How does a small protein hold on to a surface that is partly greasy and partly charged? The site on this target, a toxin-antitoxin system antitoxin component from Bacillota, is mostly helical and sets alanines and leucines among amides, acids and bases. Covering the nonpolar parts can pay, but polar groups that lose their water need new partners.

The target: MSFPNRDAQILAHILEYCNRVEKTLSRFGRNFDIFLEDQDYMDSVSMNLLQIGELAGKFSDAYVQETKPQMDWRAIKNMRNMFAHDYGSMDKDRIWQTATEDIPALKAYCERALTEDF

The starting design, an 89-residue minibinder: MTEEEKRKYKRFAKILLHLVLLKFDLEDRAKKNPKYRKLIKKIEKIKNDPDPDDEEILEVLEEVKENLDDPKGSSDEIIEKIIEIVKRR

Computed backbone of the complex, before any changes:
């Protein structure tokens, strides 16, 4: 069973969006109160997270099965749940936590996956 | 996957990683000097090609290298790594 080159391209695209989240945090300031008060900041982070979730859903079945011990791609795909709601305060907390805590871990994983043997 | 298929995938994945790193580095430069925008577009074309031609990769990398303002900086190191990966095949 072989992975198509598209799986590597998906990893590379996810890594790019992780980098954009980090650039956004650096540009606006890594501070939750600033994040809550600036709609452009929230929109930029949210758009990048949505793109990551979309990409996580596109991996080949083989890739998902082979990487399952290390990565829950379904959970990453389901990040979209943070954005569908009637009230935004709870989602804003989770968006912030994802951007500041989970994205660095995902970035590191993608970098390793693109450099190391599976 | 066969060992040959793993090796081809790994080579492709390493090239992609370093192209992402190069693009990221050049995007910061492009804020101050728009000449890098055209180079970034060429990198995007390669990055989105699932089977890029080695000669096309090398041509783009040489063009980027010729246009660097700091010939021994981080961008040069990334370029040299990609060239190494491409040429050892």
């Amino acid at each position: 069973m072989s992975f198509p080159n598209r799986d590597a391209q998906i990893l590379a695209h996810i890594l790019e969006y992780c980098n954009r989240v980090e650039k956004t945090l650096s540009r606006f300031g890594r501070n939750f109160d600033i994040f809550l008060e600036d709609q452009d900041y929230m929109d930029s982070v949210s758009m990048n997270l949505l793109q990551i979730g979309e990409l996580a859903g596109k991996f080949s079945d083989a890739y998902v099965q082979e990487t399952k011990p290390q990565m829950d791609w379904r959970a990453i795909k389901n990040m979209r749940n943070m954005f569908a709601h009637d009230y935004g305060s709870m989602d804003k907390d989770r968006i912030w936590q994802t951007a500041t805590e989970d994205i660095p871990a995902l970035k590191a994983y993608c970098e390793r996956a693109l450099t190391e043997d599976f | 996957m066969t060992e040959e298929e793993k090796r081809k995938y790994k080579r492709f994945a390493k090239i992609l990683l370093h192209l992402v790193l190069l693009k990221f580095d050049l995007e910061d430069r492009a804020k101050k000097n728009p000449k890098y925008r055209k180079l970034i577009k060429k990198i995007e074309k390669i990055k989105n090609d699932p089977d890029p031609d080695d000669e096309e990769i090398l041509e783009v990398l040489e063009e980027v290298k010729e246009n660097l303002d700091d010939p021994k900086g981080s961008s040069d190191e990334i370029i040299e790594k990609i060239i190494e990966i491409v040429k050892r095949r």

All structures and changes in binding here are computed, and none has been confirmed by measurement. Each mutant is compared with the baseline, the best design so far. That is initially the starting design, which has no reliably modelled position on the target. Residues are the binder's unless identified as the target's.

Would p.Leu16Glu/p.Glu27Gln make the binder better? Probably not; it is predicted to be worse. The first helix trades a nonpolar side chain for an acid, and an acid for an amide. Neither design docks convincingly, so contacts cannot explain the loss.

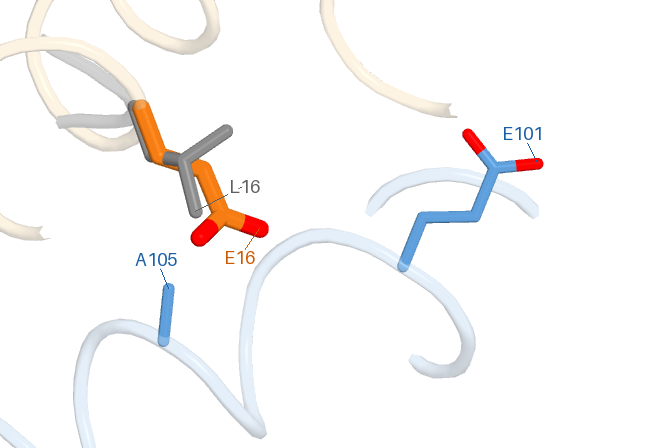
The p.Leu16Glu site near target Glu101 and Ala105, with the old binder laid onto the new pose, the old side chain gray, the new one orange and target residues blue. Only one of the repeated predictions is pictured each time, with dashes for its possible hydrogen bonds; the text goes by what most predictions agree on, which may be fewer bonds.

Is p.Asp49Pro a gain, a loss or neutral for binding? A predicted loss. Proline removes a charge and restricts the backbone of a loop, but the binder's placement remains uncertain and the cause unclear.

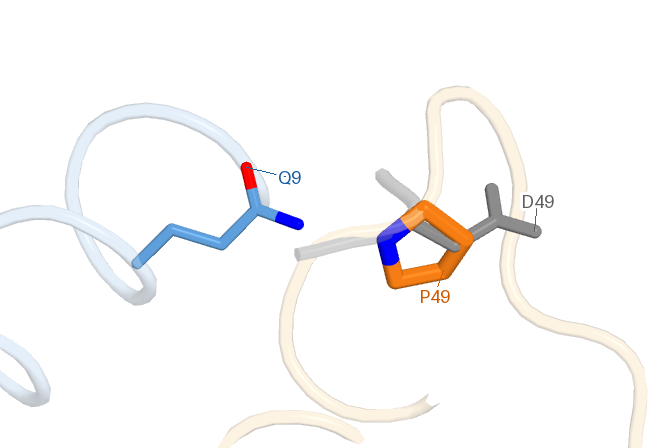
The p.Asp49Pro substitution with target Gln9.

Is the p.Phe24Glu mutant expected to bind less well than the baseline? No, far better. A credible complex now appears, in which Glu24, on the first helix, lies against target Asn19 and hydrogen bonds to it. A carboxylate can accept a hydrogen bond from that amide, which plausibly suits this polar spot better than a phenyl ring does. Glu24 is carried forward.

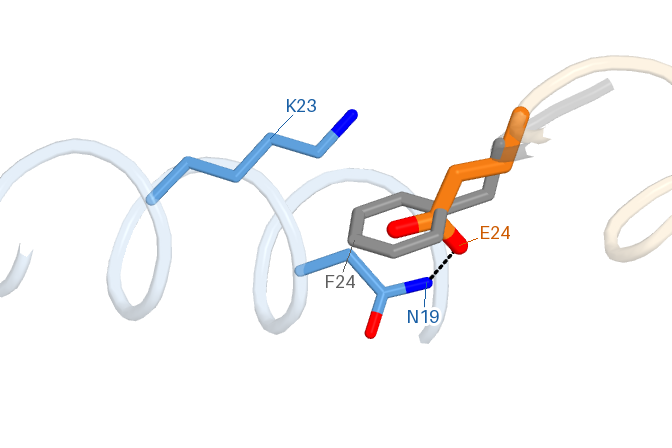
The p.Phe24Glu substitution with target Asn19 and Lys23.

Would p.Tyr9Arg improve on this new baseline? Probably not; it looks unchanged. Tyr9, early in the first helix, rests on target Phe3, Pro4 and Ala8, and arginine keeps all but Ala8. Nearby, Lys10 and Ala13 reach target Phe118, Lys14 loses a backbone hydrogen bond to target Leu114, and Leu17 shifts from target Thr115 to Glu111. These exchanges may simply cancel.

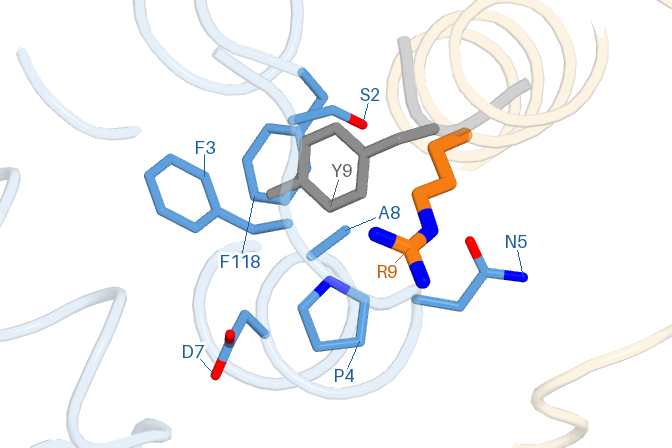
The p.Tyr9Arg substitution with target residues including Phe3, Pro4, Ala8 and Phe118.

Does p.Phe12Arg/p.Leu16Glu count as a gain, a loss or neutral? A large predicted loss. In the baseline, Phe12 covers target Asn5, Ala8 and Gln9, while Leu16, a helical turn along, covers target Ala8, Gln9 and Ala12. With both charged, the binder no longer docks reliably. Burying charges against alanines is probably costly, though the blame cannot be divided between the substitutions.

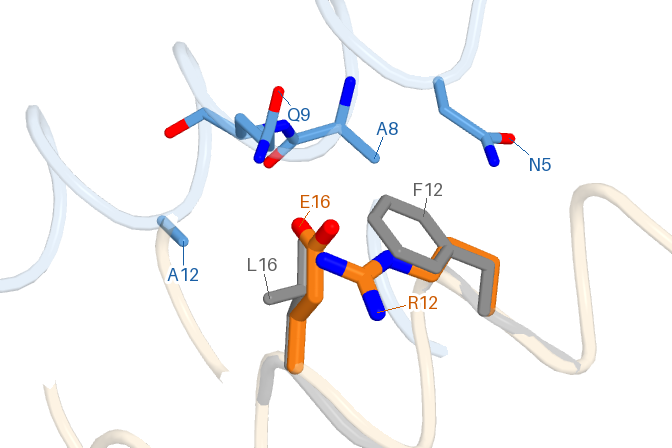
The p.Phe12Arg/p.Leu16Glu mutant laid onto the earlier pose, with target Asn5, Ala8, Gln9 and Ala12.

Is p.Glu24Leu predicted to weaken binding? Yes, greatly. Leucine still touches target Asn19 but cannot hydrogen bond to it. Lys23 gains contact with target Glu16, and Glu27 forms a salt bridge with target Arg20 while drawing close to the like charge of target Glu16. Since phenylalanine and leucine both fare much worse than glutamate, position 24 seems to need a polar partner for the target.

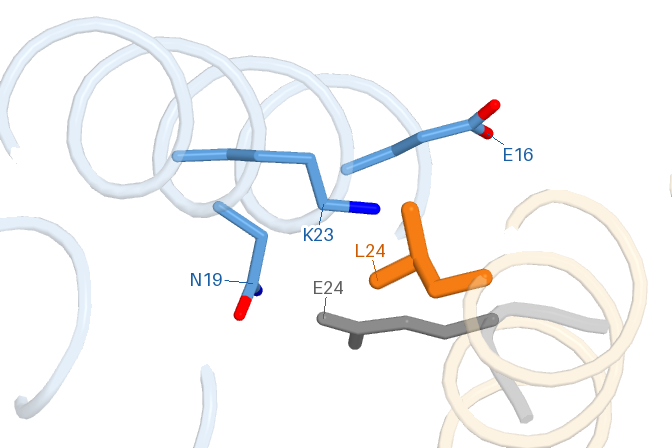
The p.Glu24Leu substitution with target Glu16, Asn19 and Lys23.

Would p.Asn48His make a better binder? Probably not; the prediction hardly moves. On the second helix, Asn48 makes a backbone hydrogen bond to target Gln9 and also bonds to target His13. Histidine keeps only the former, while Glu27 gains a salt bridge to target Lys23. The bond to target His13 may be dispensable, or its loss may be offset.

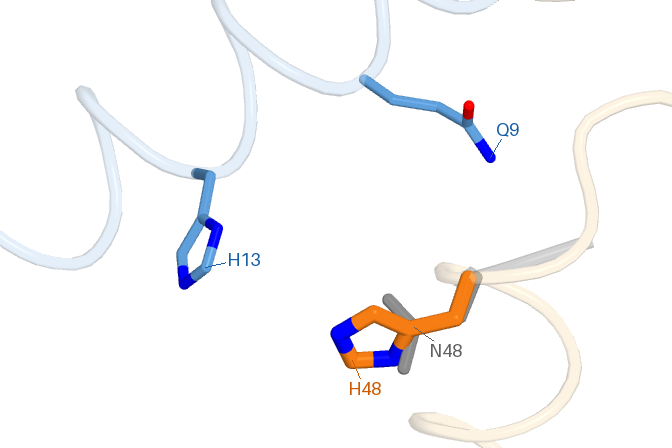
The p.Asn48His substitution with target Gln9 and His13.

Where does p.Lys10Arg/p.Leu16Asp fall: gain, loss or neutral? A heavy loss is predicted, with no dependable pose. Lys10 only grazes target Leu114, Thr115 and Asp117, and arginine preserves its charge. The likelier culprit is aspartate, a poor helix former that puts a charge where Leu16 meets target Ala8 and Ala12, although this mutant does not isolate it.

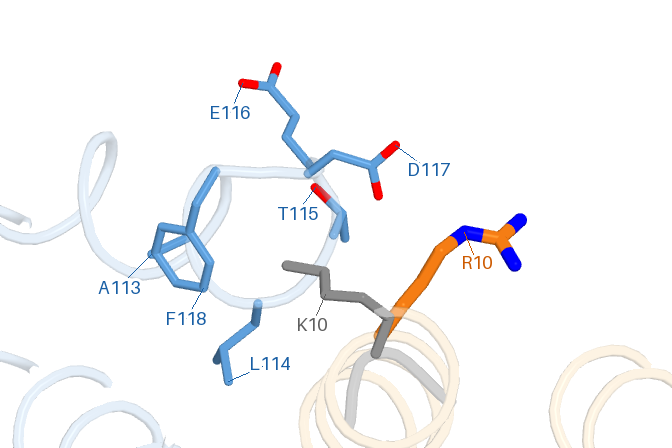
The p.Lys10Arg site laid onto the earlier pose, with target residues Ala113 through Phe118.

Should p.Ala13Lys/p.Lys47Met bind less well than the baseline? No, it is predicted to bind better. On the first helix, Ala13 touches only target Leu114. Lysine lies along both Ala8 and Leu114 of the target and hydrogen bonds to the backbone of target Ala113 and Glu116. Its hydrocarbon stem suits nonpolar neighbors, and its charged tip suits the carbonyls exposed where a helix ends.

On the second helix, Met47 keeps the backbone hydrogen bond to target Gln9 but gives up lysine's salt bridge with target Glu16. Elsewhere, Asp28 pairs with target Lys23 and Glu44 escapes the like charge of target Glu16, while Lys14 loses its backbone bond to target Leu114 and Leu17 leaves target Thr115. Neither substitution can take sole credit, and both join the baseline.

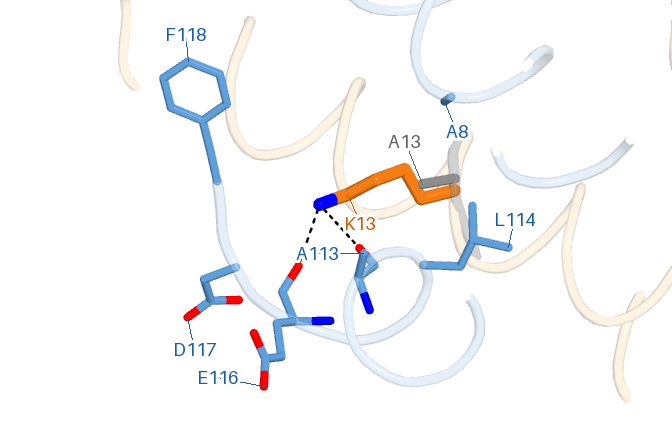
The p.Ala13Lys substitution with target residues including Ala8, Ala113, Leu114 and Glu116.

Would p.Met47Thr help? Probably not; modelled binding is worse. The backbone hydrogen bond to target Gln9 survives, so the contacts do not account for the loss. One possibility is that threonine, which branches next to the backbone, sits less comfortably in the helix than methionine.

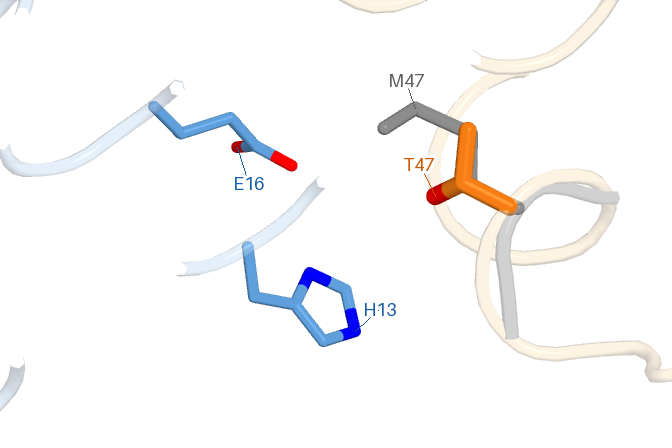
The p.Met47Thr substitution with target His13 and Glu16.

Is p.Tyr9Leu a gain, a loss or neutral? Neutral, by prediction. In the current baseline Tyr9 lies against target Pro4 and Phe118. Leucine keeps only Pro4, and Lys13 loses its bond to the backbone of target Glu116. As with arginine earlier, the aromatic ring seems optional.

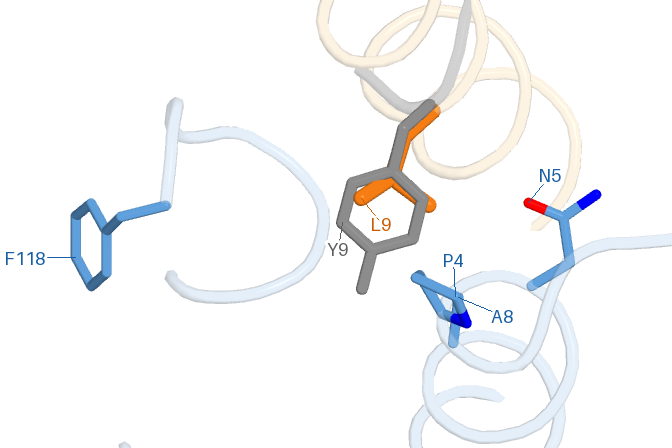
The p.Tyr9Leu substitution with target Pro4, Asn5, Ala8 and Phe118.

Is p.Tyr9Leu/p.Arg89Asn expected to bind less well? No, about as well. Leu9 again touches only target Pro4, and the binder's last residue has no lasting target contact as either arginine or asparagine. Lys13 loses its bonds to the backbone of both target Ala113 and Glu116, which cautions against crediting them with the earlier gain.

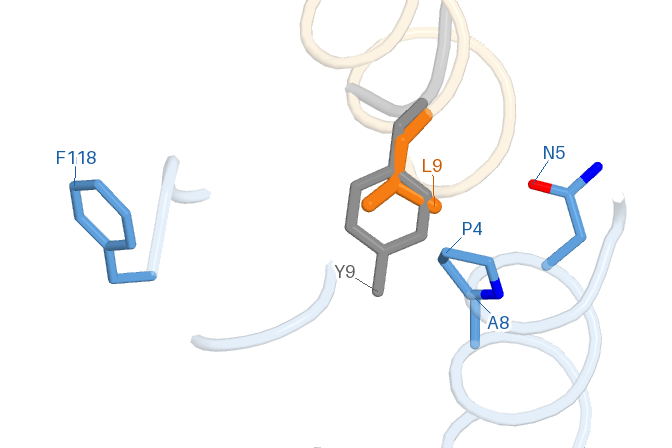
The p.Tyr9Leu site in the double mutant, with target Pro4, Asn5, Ala8 and Phe118.

Would p.Met47Val/p.Asn48Thr make the binder better? Probably not; it looks far worse. Val47 retains its backbone bond to target Gln9, but Thr48 only brushes target Gln9 and His13, losing asparagine's hydrogen bonds. Glu44 now bonds to target His13, yet also approaches the negative charge of target Glu16. Both new side chains branch next to the backbone and may unsettle this end of the helix, echoing threonine at 47.

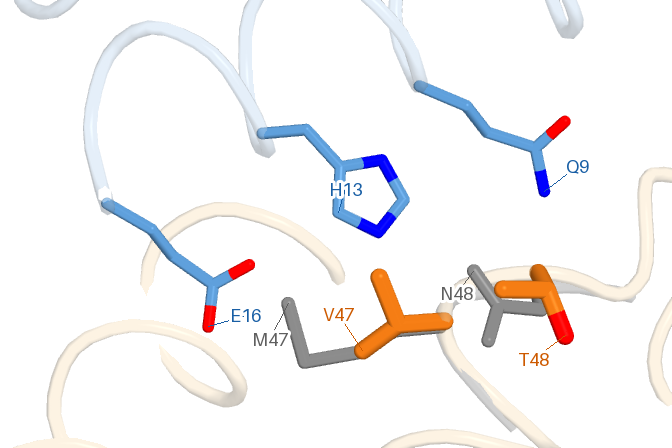
The p.Met47Val/p.Asn48Thr substitutions with target Gln9, His13 and Glu16.

What about p.Lys10Tyr/p.Lys23Tyr: gain, loss or neutral? A large computed loss. In this baseline, Lys10 forms a salt bridge with target Asp117, and Lys23 forms one with target Glu16, despite the like charge of target Arg20 nearby. With tyrosines, the complex can no longer be placed confidently. Lost charge pairing or added bulk, at either position, could be responsible.

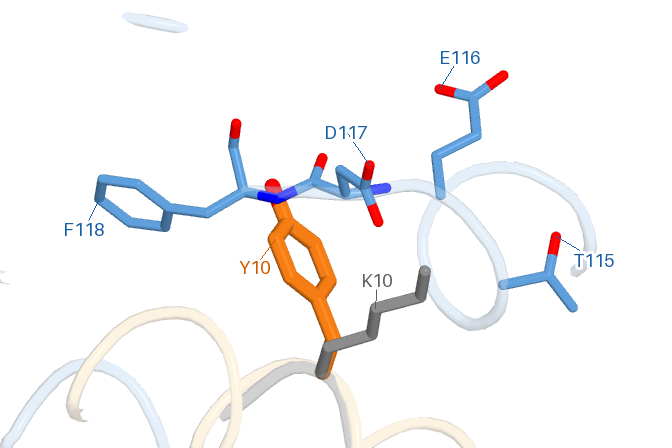
The p.Lys10Tyr site laid onto the earlier pose, with target Thr115, Glu116, Asp117 and Phe118.

Does p.Asn48Glu reduce predicted binding? No, it stays about level. Glutamate preserves the backbone bond to target Gln9 and the hydrogen bond to target His13, apparently doing asparagine's job with no benefit from the charge.

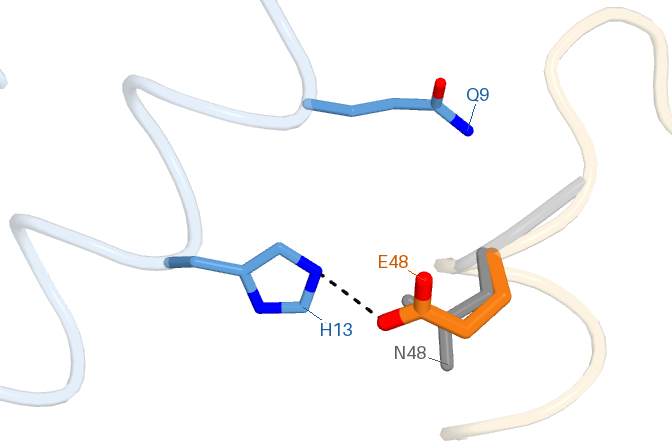
The p.Asn48Glu substitution with target Gln9 and His13.

Would p.Glu59Lys be an improvement? Probably not; it looks unchanged. This third-helix position has no steady contact with the target before or after, which likely explains why reversing its charge matters so little.

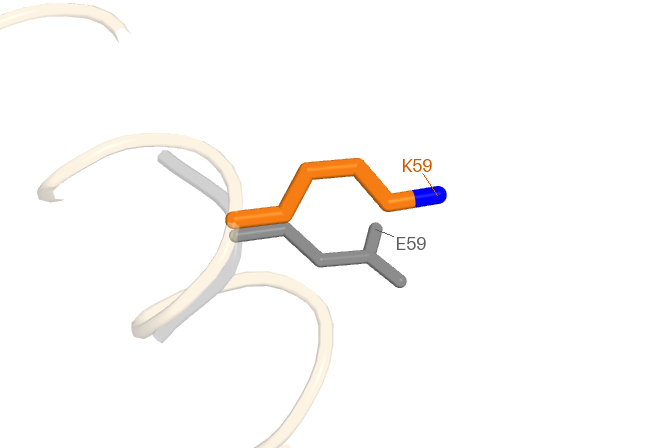
The p.Glu59Lys substitution, with no target residue near enough to draw.

Is p.Ile43Val a gain, a loss or neutral? It is predicted to be neutral. Neither side chain engages the target from this spot on the second helix, and trimming one carbon appears harmless.

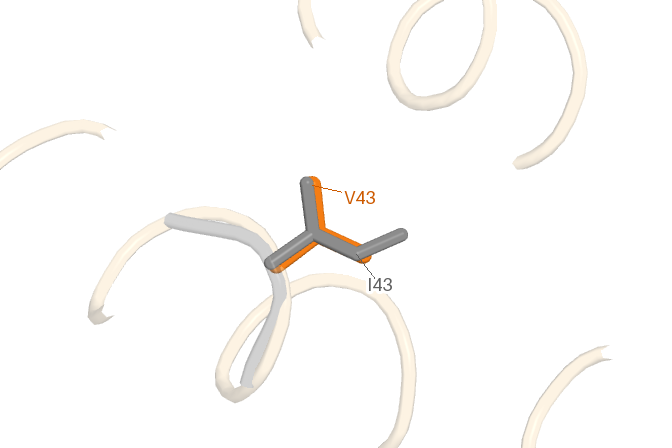
The p.Ile43Val substitution, with no target residue close enough to show.

Is p.Lys10Gly/p.Leu16Met modelled to bind less well than the baseline? No, about equally well. Glycine gives up the salt bridge to target Asp117, but Lys14 takes it over and also bonds to the backbone of target Thr115. Met16 only skims target Gln9 and Ala12, where leucine packed closely. Lys10 therefore seems replaceable when a neighbor can step in, and position 16 may depend more on staying nonpolar than on an exact fit.

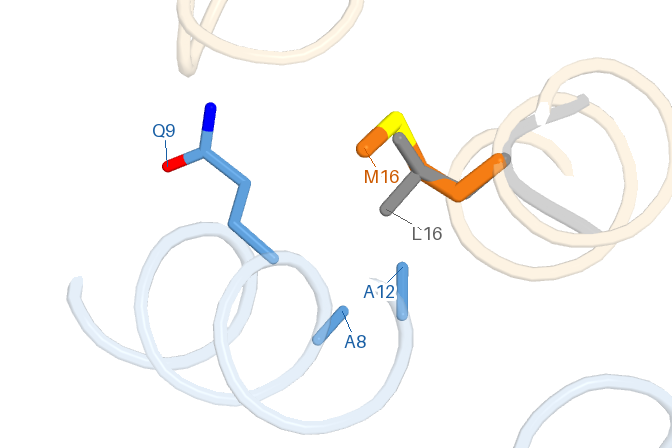
The p.Leu16Met substitution with target Ala8, Gln9 and Ala12.

The best design overall is p.Ala13Lys/p.Phe24Glu/p.Lys47Met, which has a confidently modelled interface and is predicted to bind far better than the start.

Its sequence: MTEEEKRKYKRFKKILLHLVLLKEDLEDRAKKNPKYRKLIKKIEKIMNDPDPDDEEILEVLEEVKENLDDPKGSSDEIIEKIIEIVKRR

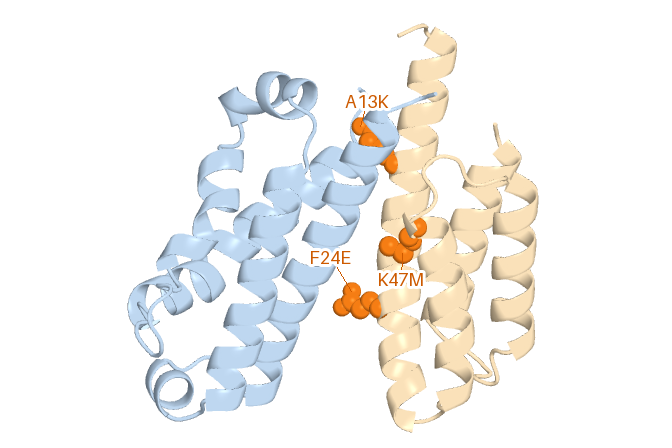
The final complex, with the target pale blue, the binder pale orange and the side chains that differ from the start as orange spheres.

What does this target want? The predictions favor a first helix that lays nonpolar side chains at 12, 16, 17 and 20 over target Ala8, Ala12, Leu15 and Leu114, though 17 and 20 are never varied. The clearest preference is glutamate at 24, which in the final complex bonds to target Asn19 and pairs with target Lys23, as Asp28 also does. Lysines at 10 and 23 meet target Asp117 and Glu16. Lysine at 13, favored together with methionine at 47, reaches across target Ala8 and Leu114.

Positions 47 to 50 add backbone hydrogen bonds to target Gln9 and Asn5. Asparagine, histidine and glutamate all serve at 48, and positions 9, 43, 59 and 89 tolerate the changes tried.

The predictions argue against nonpolar side chains at 24 and threonine at 47. On the less direct evidence of double mutants, they also disfavor acids at 16, arginine at 12, tyrosines at 10 and 23 together, and valine at 47 alongside threonine at 48.